Substitutions in a minibinder against a Micrococcales deaminase-reductase domain protein

This site posed a problem of mixed chemistry. On a largely helical surface, leucines and an alanine lay among glutamines, serines, a threonine and several acidic side chains. A binder had to cover the nonpolar carbon while leaving the neighbouring polar groups with either a partner or access to water. The target was a bacterial bifunctional deaminase-reductase C-terminal domain-containing protein from Micrococcales.

Target sequence, possibly a single domain of that protein: MSPAPITAAGSDVELSDGQLLDAYAWPPEQPDERPRFRFNFVASVDGAASWKGRSGALGDDADRRVFALLRSTADVILVGAGTVRSEGYAGELLPLQTQSLRTAQGYPPHPGVAVVSGSLDLDPRSDFFTAAPVRPLVITAAAASSARRAALERVADVAVAGARTVEPELAAQVLAERGYKRVLCEGGPQLFATFQSAGLVDELCLTLSPAFAPGTAGRITSGTLEAPLQPLLLHHVLRSQDTLLLRYTAGNSRPR

Starting minibinder, 93 residues: GEEEAEELVSAVLAAEEVMRRRREGSGSGPGERAAGEAAFVRAHAELIRQARKNNPSITKELVAAAMQRRIPTSTPPEAAVLRRLIPLVRAQD

Modelled complex:
């Protein structure tokens, strides 16, 4: 089965996987620079982040192709615990084709996986932990249950990044200490809002699903904190039929 | 079956193109390029073994035949990778 064709907007020339990876290239690393946080989401044209409770209902084959390419370049996948539960994250996240793309780029076949959970409401017996090809990292708060922490330490590395809640600056330090520089953040909306309010969202890769999704579905970001409007710079617009695949970079993210 | 074997070979060649573009961008010398190609071949022999275990209708014979069919229309670097993979695939269990 041929991959979904993707072009630059305004062009009919299909891009290869190599050309797409060039379009999503990470900036060159600088010494002592904090990790770079790239968020990836899908939304309907009218701003809904899900349909009937799942983001996957909005995506198409082009979205899935880009999603796999983004996973092929990251050091670690970062995700909130709610998204692990609601999207059904298994231990082995990458199909063989994506592992192949990683090895072609000189990376290990599997990235790290880090889950953010202030409460440690995670099941240590789930496939996410027990079938993981790389021991997962759990980023939590000091106030989390010591019993839940002990149970999770059997199947994961557990790191504290804050007193009562996970603080994004401290989570960034935890990731940096493990050598994770290229961080792909797959949601959820609360994780996004937390990093956004701290000025730690470096990139947004956004698929615009060509649909209206009326109702009460949330946005790609949520939370109760108020934050100033943060401008973005458009890096590229890609297209597959009626689907747009956007990459934005932050104009004023926290210094690297 | 045969279709799945052809898709697997297409995936290997797509990955080879990615490796080649990265190598061109890095300014790699001949020794680094040869080491990178060898590592690619080893990794993909193993990924093919895994794919065959997950879908037994993908036999080593079908994969090797699909690779051989692609050589005449492949670029020289693609053909070189396929020629190195074929004996490794045929030697699998």
């Amino acid at each position: 089965m041929s991959p979904a064709p993707i072009t630059a907007a305004g062009s009919d020339v299909e891009l290869s996987d190599g050309q797409l990876l060039d379009a999503y290239a990470w900036p060159p690393e600088q010494p002592d620079e904090r990790p770079r946080f790239r968020f990836n989401f899908v939304a309907s044209v009218d701003g809904a982040a899900s349909w009937k409770g799942r983001s996957g209902a909005l995506g198409d084959d082009a979205d899935r192709r880009v999603f796999a390419l983004l996973r092929s370049t990251a050091d670690v996948i970062l995700v909130g615990a709610g998204t692990v539960r609601s999207e059904g994250y298994a231990g082995e996240l990458l199909p063989l084709q994506t592992q192949s793309l990683r090895t072609a780029q000189g990376y290990p076949p599997h990235p790290g996986v880090a889950v953010v959970s202030g409460s440690l409401d995670l099941d240590p017996r789930s496939d996410f932990f027990t079938a993981a090809p790389v021991r997962p990292l759990v980023i939590t708060a000091a106030a989390a249950s010591s019993a839940r922490r002990a149970a999770l330490e059997r199947v994961a590395d557990v790191a504290v990044a804050g007193a009562r809640t996970v603080e994004p600056e401290l989570a960034a330090q935890v990731l940096a200490e493990r050598g994770y520089k290229r961080v792909l953040c797959e949601g959820g909306p609360q994780l996004f809002a937390t990093f956004q309010s701290a000025g730690l969202v470096d990139e947004l890769c956004l698929t615009l699903s060509p649909a209206f999704a009326p109702g009460t579905a949330g946005r790609i970001t949520s939370g109760t904190l108020e934050a100033p409007l943060q401008p973005l710079l458009l890096h590229h617009v890609l297209r597959s039929q009626d689907t747009l695949l956007l990459r934005y970079t932050a104009g004023n993210s926290r210094p690297r | 079956g045969e279709e799945e074997a052809e898709e697997l070979v297409s995936a290997v060649l797509a990955a080879e193109e990615v490796m080649r573009r990265r190598r061109e961008g890095s300014g790699s010398g001949p020794g680094e390029r040869a080491a990178g190609e060898a590592a690619f071949v080893r990794a993909h022999a193993e990924l093919i073994r895994q794919a065959r275990k997950n879908n037994p209708s993908i036999t080593k014979e079908l994969v090797a035949a699909a690779m051989q069919r692609r050589i005449p229309t492949s670029t020289p670097p693609e053909a070189a990778v396929l020629r190195r993979l074929i004996p490794l695939v045929r030697a699998q269990d």

Every structure and every effect on binding described here came from a computer model's prediction and assessment of the complex, and none was measured.

The starting binder met the target with two helices. On helix 1, A11 lay against target Q97, V18 touched target L21, A104 and Q105, and R22 hydrogen-bonded to the backbone of target Q105. On helix 2, F40 rested on target A104, A43 on target T103 and A51 on target L96, while H44 hydrogen-bonded to target S100 and L47 sat among target L96, Q99 and S100. A script chose the binder substitutions, and each trial was built from and compared with the incumbent, the best design up to that point.

Trial 1. With A11I+A14P, the modelled interface deteriorated sharply, and the starting design remained the incumbent. Both positions lay in helix 1, where A11 had touched target Q97 and A14 had no consistent partner. The variant could not be placed on the target with confidence, so its contacts were unknown. Proline lacks the amide hydrogen that helical hydrogen bonding requires, which made A14P the likelier cause, although the trial did not separate the two changes.

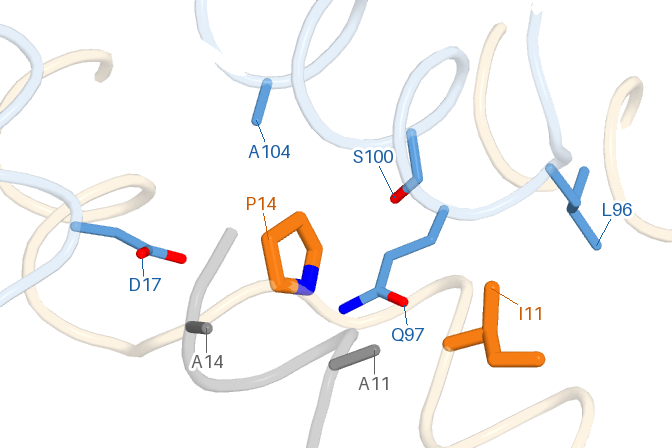
Binder substitutions A11I+A14P near target D17, L96, Q97, S100 and A104, with old side chains in gray, new ones in orange and target residues in blue. The close-ups each come from a single predicted structure, whose polar contacts are dashed; the text counts only contacts that most of the models share.

Trial 2. A15L+R21L caused a large deterioration in the modelled interface and was dropped. In helix 1, A15 had grazed target S100, L101 and A104, and R21 had just reached target G18 and Q19. No reliable binding arrangement emerged for the variant. Leucine may have been too large for the space at position 15, or the loss of arginine's charge near an acidic stretch of the target may have mattered.

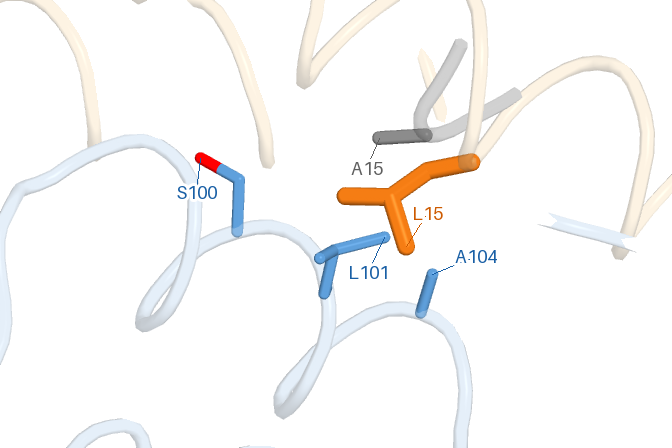
Binder substitution A15L beside target S100, L101 and A104.

Trial 3. After L47Q, the modelled interface deteriorated severely, and leucine was kept. From helix 2, L47 had nestled against target L96, Q99 and S100, whereas the glutamine variant had no dependable placement. Glutamine is of broadly similar size but ends in an amide, which is costly to take out of water without hydrogen-bond partners. The result suggested that this spot needed a nonpolar side chain despite its polar neighbours.

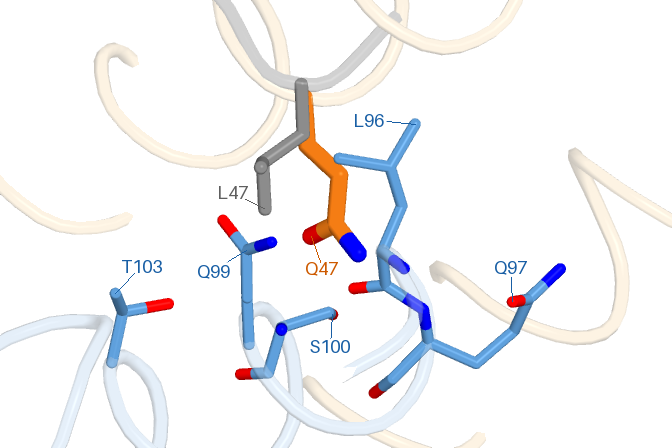
Binder substitution L47Q, overlaid on the earlier pose, with target L96, Q97, Q99, S100 and T103.

Trial 4. E7Q+A15F made the modelled interface deteriorate greatly, and neither change was retained. In helix 1, E7 had made no lasting contact, while A15 had sat just within reach of target S100, L101 and A104. How the variant would sit on the target was uncertain. Together with trial 2, this pointed to a lack of room at position 15, though each larger residue had been accompanied by another substitution.

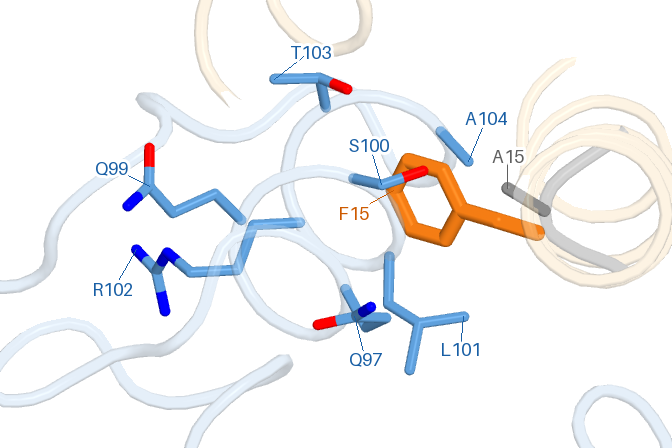
Binder substitution A15F, overlaid on the earlier pose, with target residues including S100, L101 and A104.

Trial 5. H44T left the modelled interface about level and was not carried forward. The helix 2 histidine had hydrogen-bonded to target S100, and the shorter threonine found no regular partner. The binder shifted, bringing A11 against target L96, M19 against target Q105 and R22 against target G18, while V18 left target L21. The hydrogen bond therefore seemed dispensable, or else the new contacts made up for it.

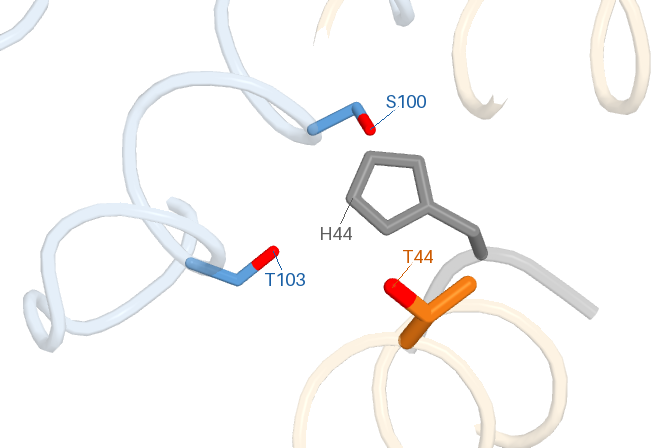
Binder substitution H44T beside target S100 and T103.

Trial 6. Under G29S, the modelled interface held roughly steady, and the incumbent stayed. Neither glycine nor serine at this loop position engaged the target consistently. Binder A15 gained contact with target L101, to no evident benefit. A small polar residue was presumably easy to accommodate in a loop away from the site.

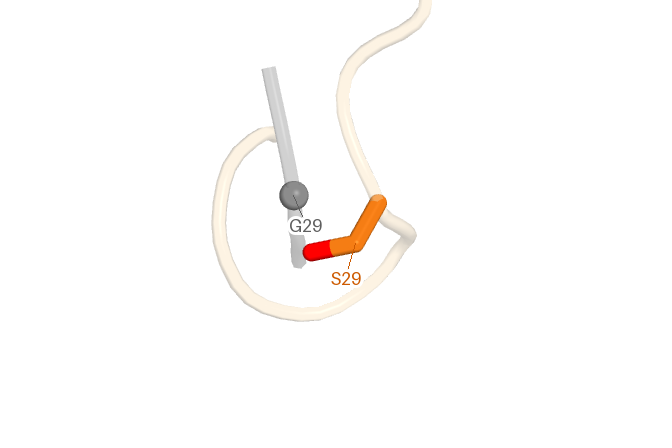
Binder substitution G29S, with no target residue close enough to be drawn.

Trial 7. I58V made no appreciable difference to the modelled interface and was set aside. It removed a carbon from a loop side chain that had no persistent target contact before or after. Binder A15 again settled against target L101, and again the ranking did not respond.

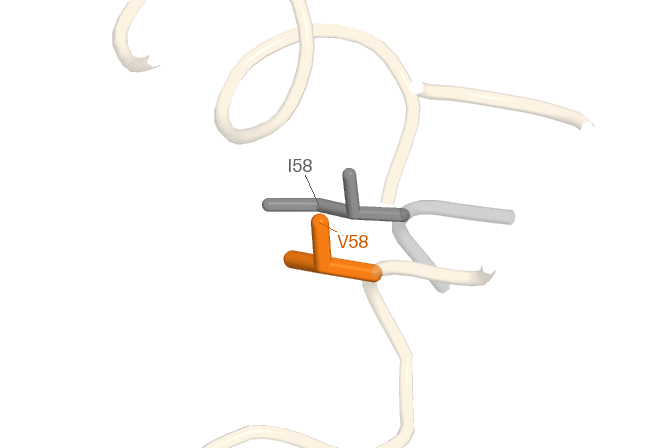
Binder substitution I58V, with no target residue in drawing range.

Trial 8. With S26A, the modelled interface improved greatly, and the variant became the incumbent. Position 26, late in helix 1, had no stable target contact as either residue. Elsewhere, binder A11 gained target L96, M19 gained target Q105 and R22 gained target G18, while V18 lost target L21. The same exchanges had brought no benefit in trial 5, so they did not by themselves explain the result. Alanine favors helices more than serine does, and a steadier helix 1 was one possible reason.

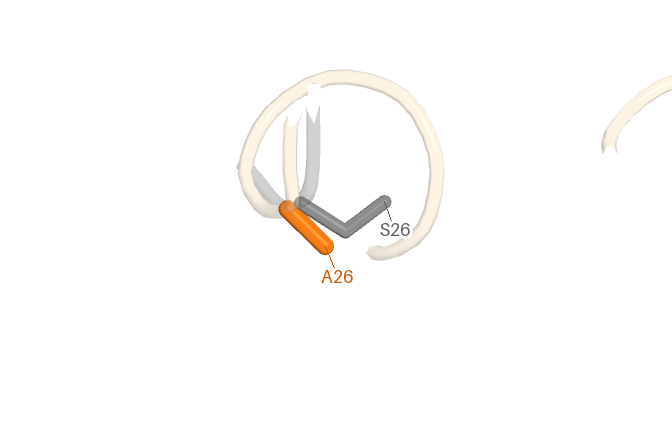
Binder substitution S26A in an overlay of the two designs, with no target residue near enough to be drawn.

Trial 9. L8I+N54K improved the modelled interface, and both substitutions joined S26A in the incumbent. In helix 1, isoleucine at position 8 leaned on target L96 as leucine had. In helix 2, N54 had lacked a regular partner, whereas K54 formed a salt bridge with E92 in a target loop. Lysine's length and positive charge suited that carboxylate and offered the more visible explanation, but a better fit of I8 could also have contributed.

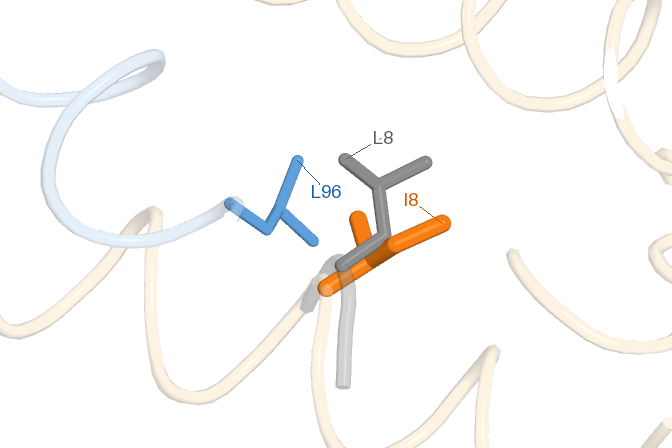
Binder substitution L8I beside target L96.

Trial 10. After M19F+A43S, the modelled interface was essentially unchanged, and the pair was not adopted. In helix 1, M19 had touched target A104 and Q105, while F19 kept only A104. In helix 2, serine at position 43 skimmed target T103 as alanine had. Binder E17 gained hydrogen bonds to target S16 and the backbone of target G18, and V18 regained target L21. Meanwhile, binder A11 lost target L96 and its backbone hydrogen bond to target S100, and R22 lost target G18. The gains and losses may have cancelled.

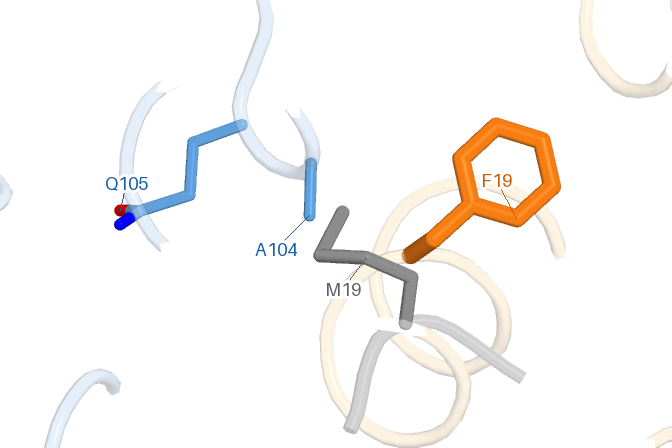
Binder substitution M19F beside target A104 and Q105.

Trial 11. L47E brought a steep deterioration of the modelled interface and was discarded. In the incumbent, L47 had fitted against target Q99, S100, T103 and P109, but the variant yielded no trustworthy complex. None of those neighbours offered a positive charge to offset a buried carboxylate. As with glutamine, the likely problem was a polar group in a place suited to hydrocarbon.

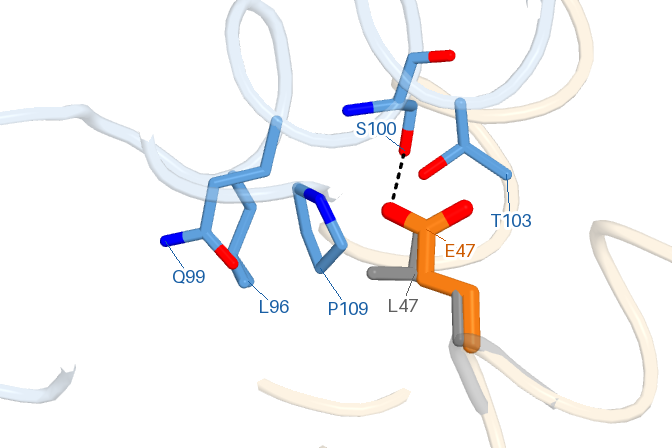
Binder substitution L47E among target L96, Q99, S100, T103 and P109.

Trial 12. With Q68E, the modelled interface neither improved nor deteriorated noticeably, so glutamine stayed. This helix 3 position had no sustained contact with the target in either form. A new negative charge was apparently tolerated here, in contrast to one placed in the contact surface at position 47.

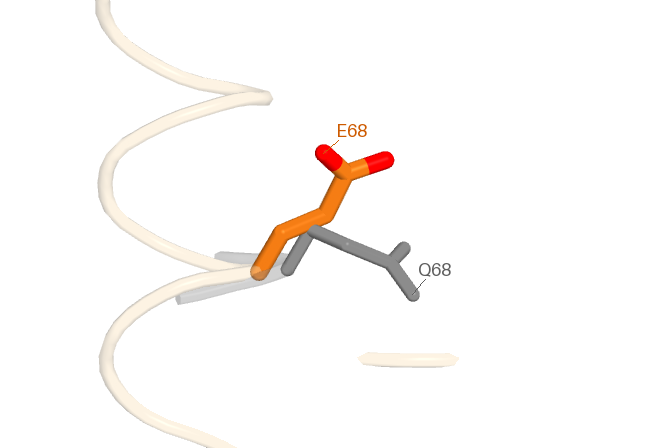
Binder substitution Q68E, with no target residue close enough to appear.

Trial 13. A11I+R23L led to an improvement in the modelled interface, and both helix 1 changes entered the incumbent. I11 kept alanine's contacts with target L96 and Q97 but not its backbone hydrogen bond to target S100. Position 23 had no steady partner either way. Binder V18 exchanged target L101 for target L21 and A104, R21 replaced R22 against target G18, and M19 lost target Q105. Isoleucine may have covered the target leucine more fully, though an indirect effect of R23L could not be excluded. The result also strengthened the suspicion against proline in trial 1, where A11I had been tried in a different background.

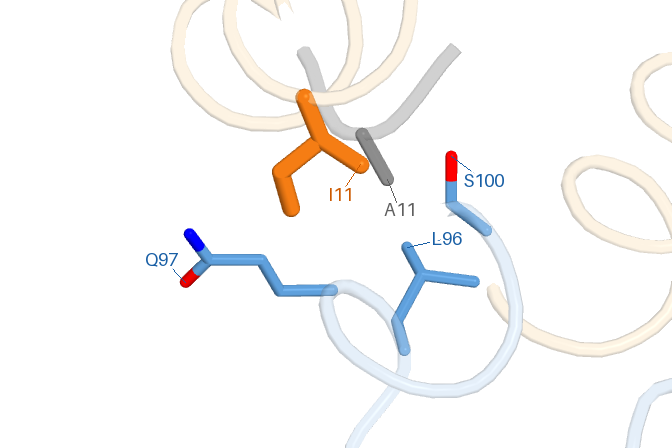
Binder substitution A11I beside target L96, Q97 and S100.

Trial 14. Under L47Y, the modelled interface deteriorated heavily, and the incumbent stood. Tyrosine kept leucine's contacts with target L96 and S100 but lost target Q99. Binder Q50 and K54 came against target L96, while I11 lost that residue and A15 lost target S100. The larger ring may have levered helix 1 away from its partners. Since glutamine and glutamate had also fared poorly, position 47 appeared to depend on both leucine's nonpolar character and its size.

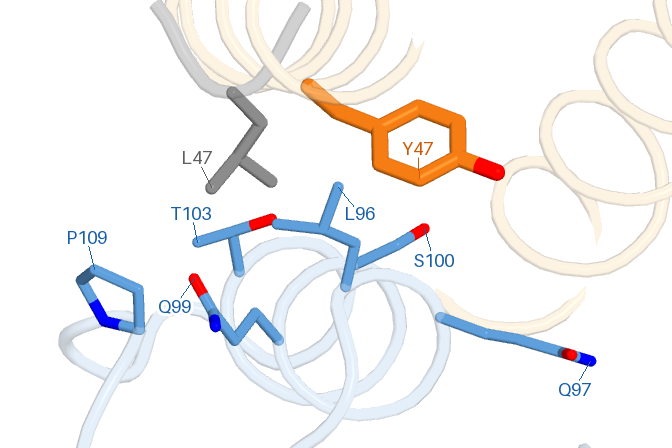
Binder substitution L47Y among target L96, Q97, Q99, S100, T103 and P109.

Trial 15. E17Q+R21E left the modelled interface much as it was, and neither was kept. In helix 1, E17 had brushed target S16 and G18, and Q17 made no regular contact. R21 had rested on target G18 and formed a salt bridge with target D22, whereas E21 only grazed G18. Reversing a paired charge might have been expected to hurt. The bridge perhaps contributed little, or removing the negative charge at position 17 compensated.

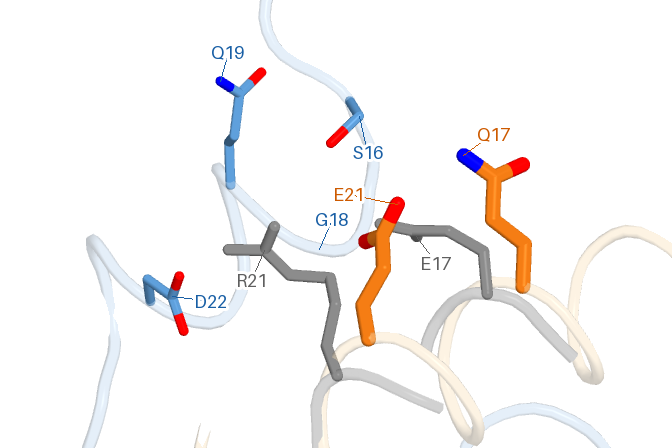
Binder substitutions E17Q+R21E near target S16, G18, Q19 and D22.

Trial 16. E17H+A43Y produced a large deterioration in the modelled interface and was rejected. H17 lost glutamate's faint contact with target S16 and G18, while Y43 lay against target T103 as alanine had. These contacts did not explain so large an effect. Because position 17 had lost the same contacts without apparent cost in trial 15, and a small serine had been tolerated at position 43, tyrosine's bulk was the more plausible cause, although it was not tested alone.

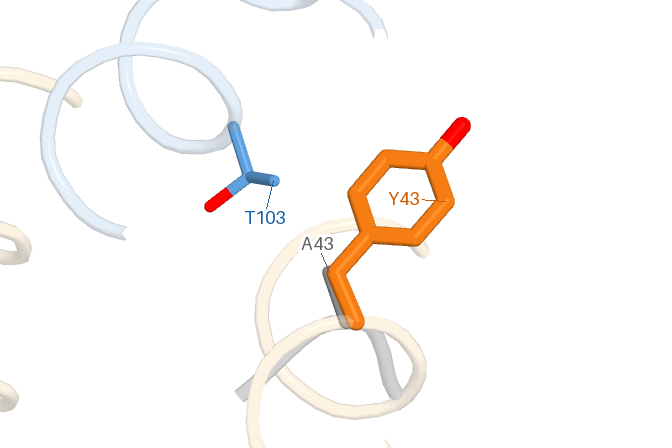
Binder substitution A43Y beside target T103.

Trial 17. With E7L+I11P, the modelled interface deteriorated drastically, and the incumbent was retained. Position 7 had no consistent target contact before or after. P11 still touched target Q97 and regained the backbone hydrogen bond to target S100, but lost target L96. Binder E17 also gained a hydrogen bond to target S16. Proline probably distorted helix 1 as well as giving up nonpolar contact, though E7L may have shared the blame. The added hydrogen bonds did not rescue the variant.

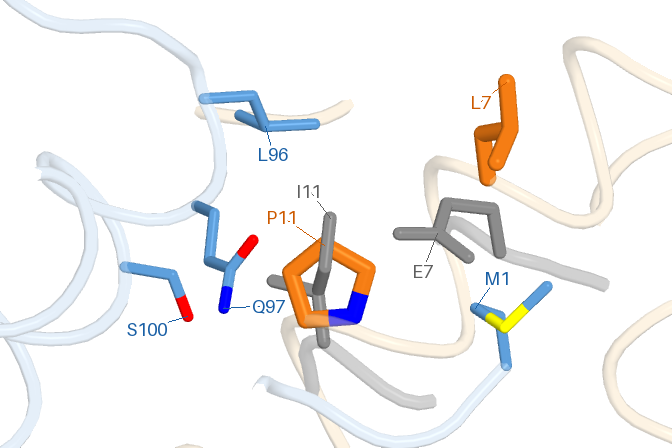
Binder substitutions E7L+I11P with target M1, L96, Q97 and S100.

The best design of the series carried L8I+A11I+R23L+S26A+N54K. Its modelled interface was greatly improved over the start and was predicted with confidence.

Final sequence: GEEEAEEIVSIVLAAEEVMRRRLEGAGSGPGERAAGEAAFVRAHAELIRQARKKNPSITKELVAAAMQRRIPTSTPPEAAVLRRLIPLVRAQD

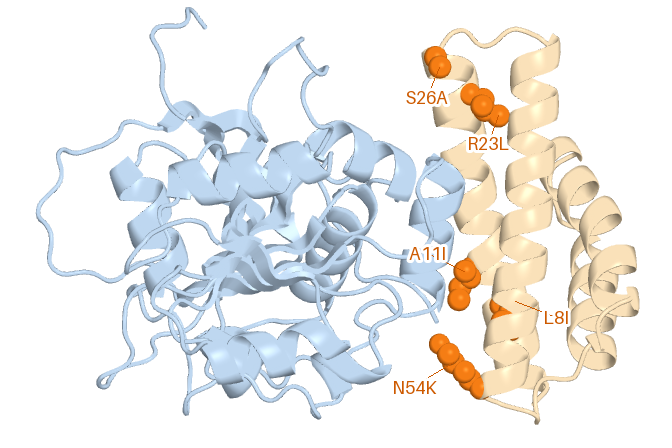
The whole final complex, with the target in pale blue, the binder in pale orange and the side chains that differ from the start as orange spheres.

The predictions favored a binder that laid aliphatic side chains along the target helix running from L96 to Q105. Binder I8, I11 and L47 converged on target L96, while binder V18, M19 and F40 gathered around target A104. The firmest side-chain preference in this surface was for leucine at binder position 47, where an amide, an acid and an aromatic ring each did far worse as single substitutions. Small residues appeared to suit binder positions 15 and 43, facing target S100 and T103, although that evidence came from paired changes.

Around this core, the favored design paired binder K54 with target E92 and hydrogen-bonded binder R22 to the backbone of target A104. The hydrogen bond from binder H44 to target S100 and the salt bridge from binder R21 to target D22 seemed more replaceable. Away from direct contact, the predictions strongly preferred alanine to serine at binder position 26. They disfavored variants with proline inside helix 1, bulky residues at positions 15 or 43, or a polar or oversized side chain at position 47.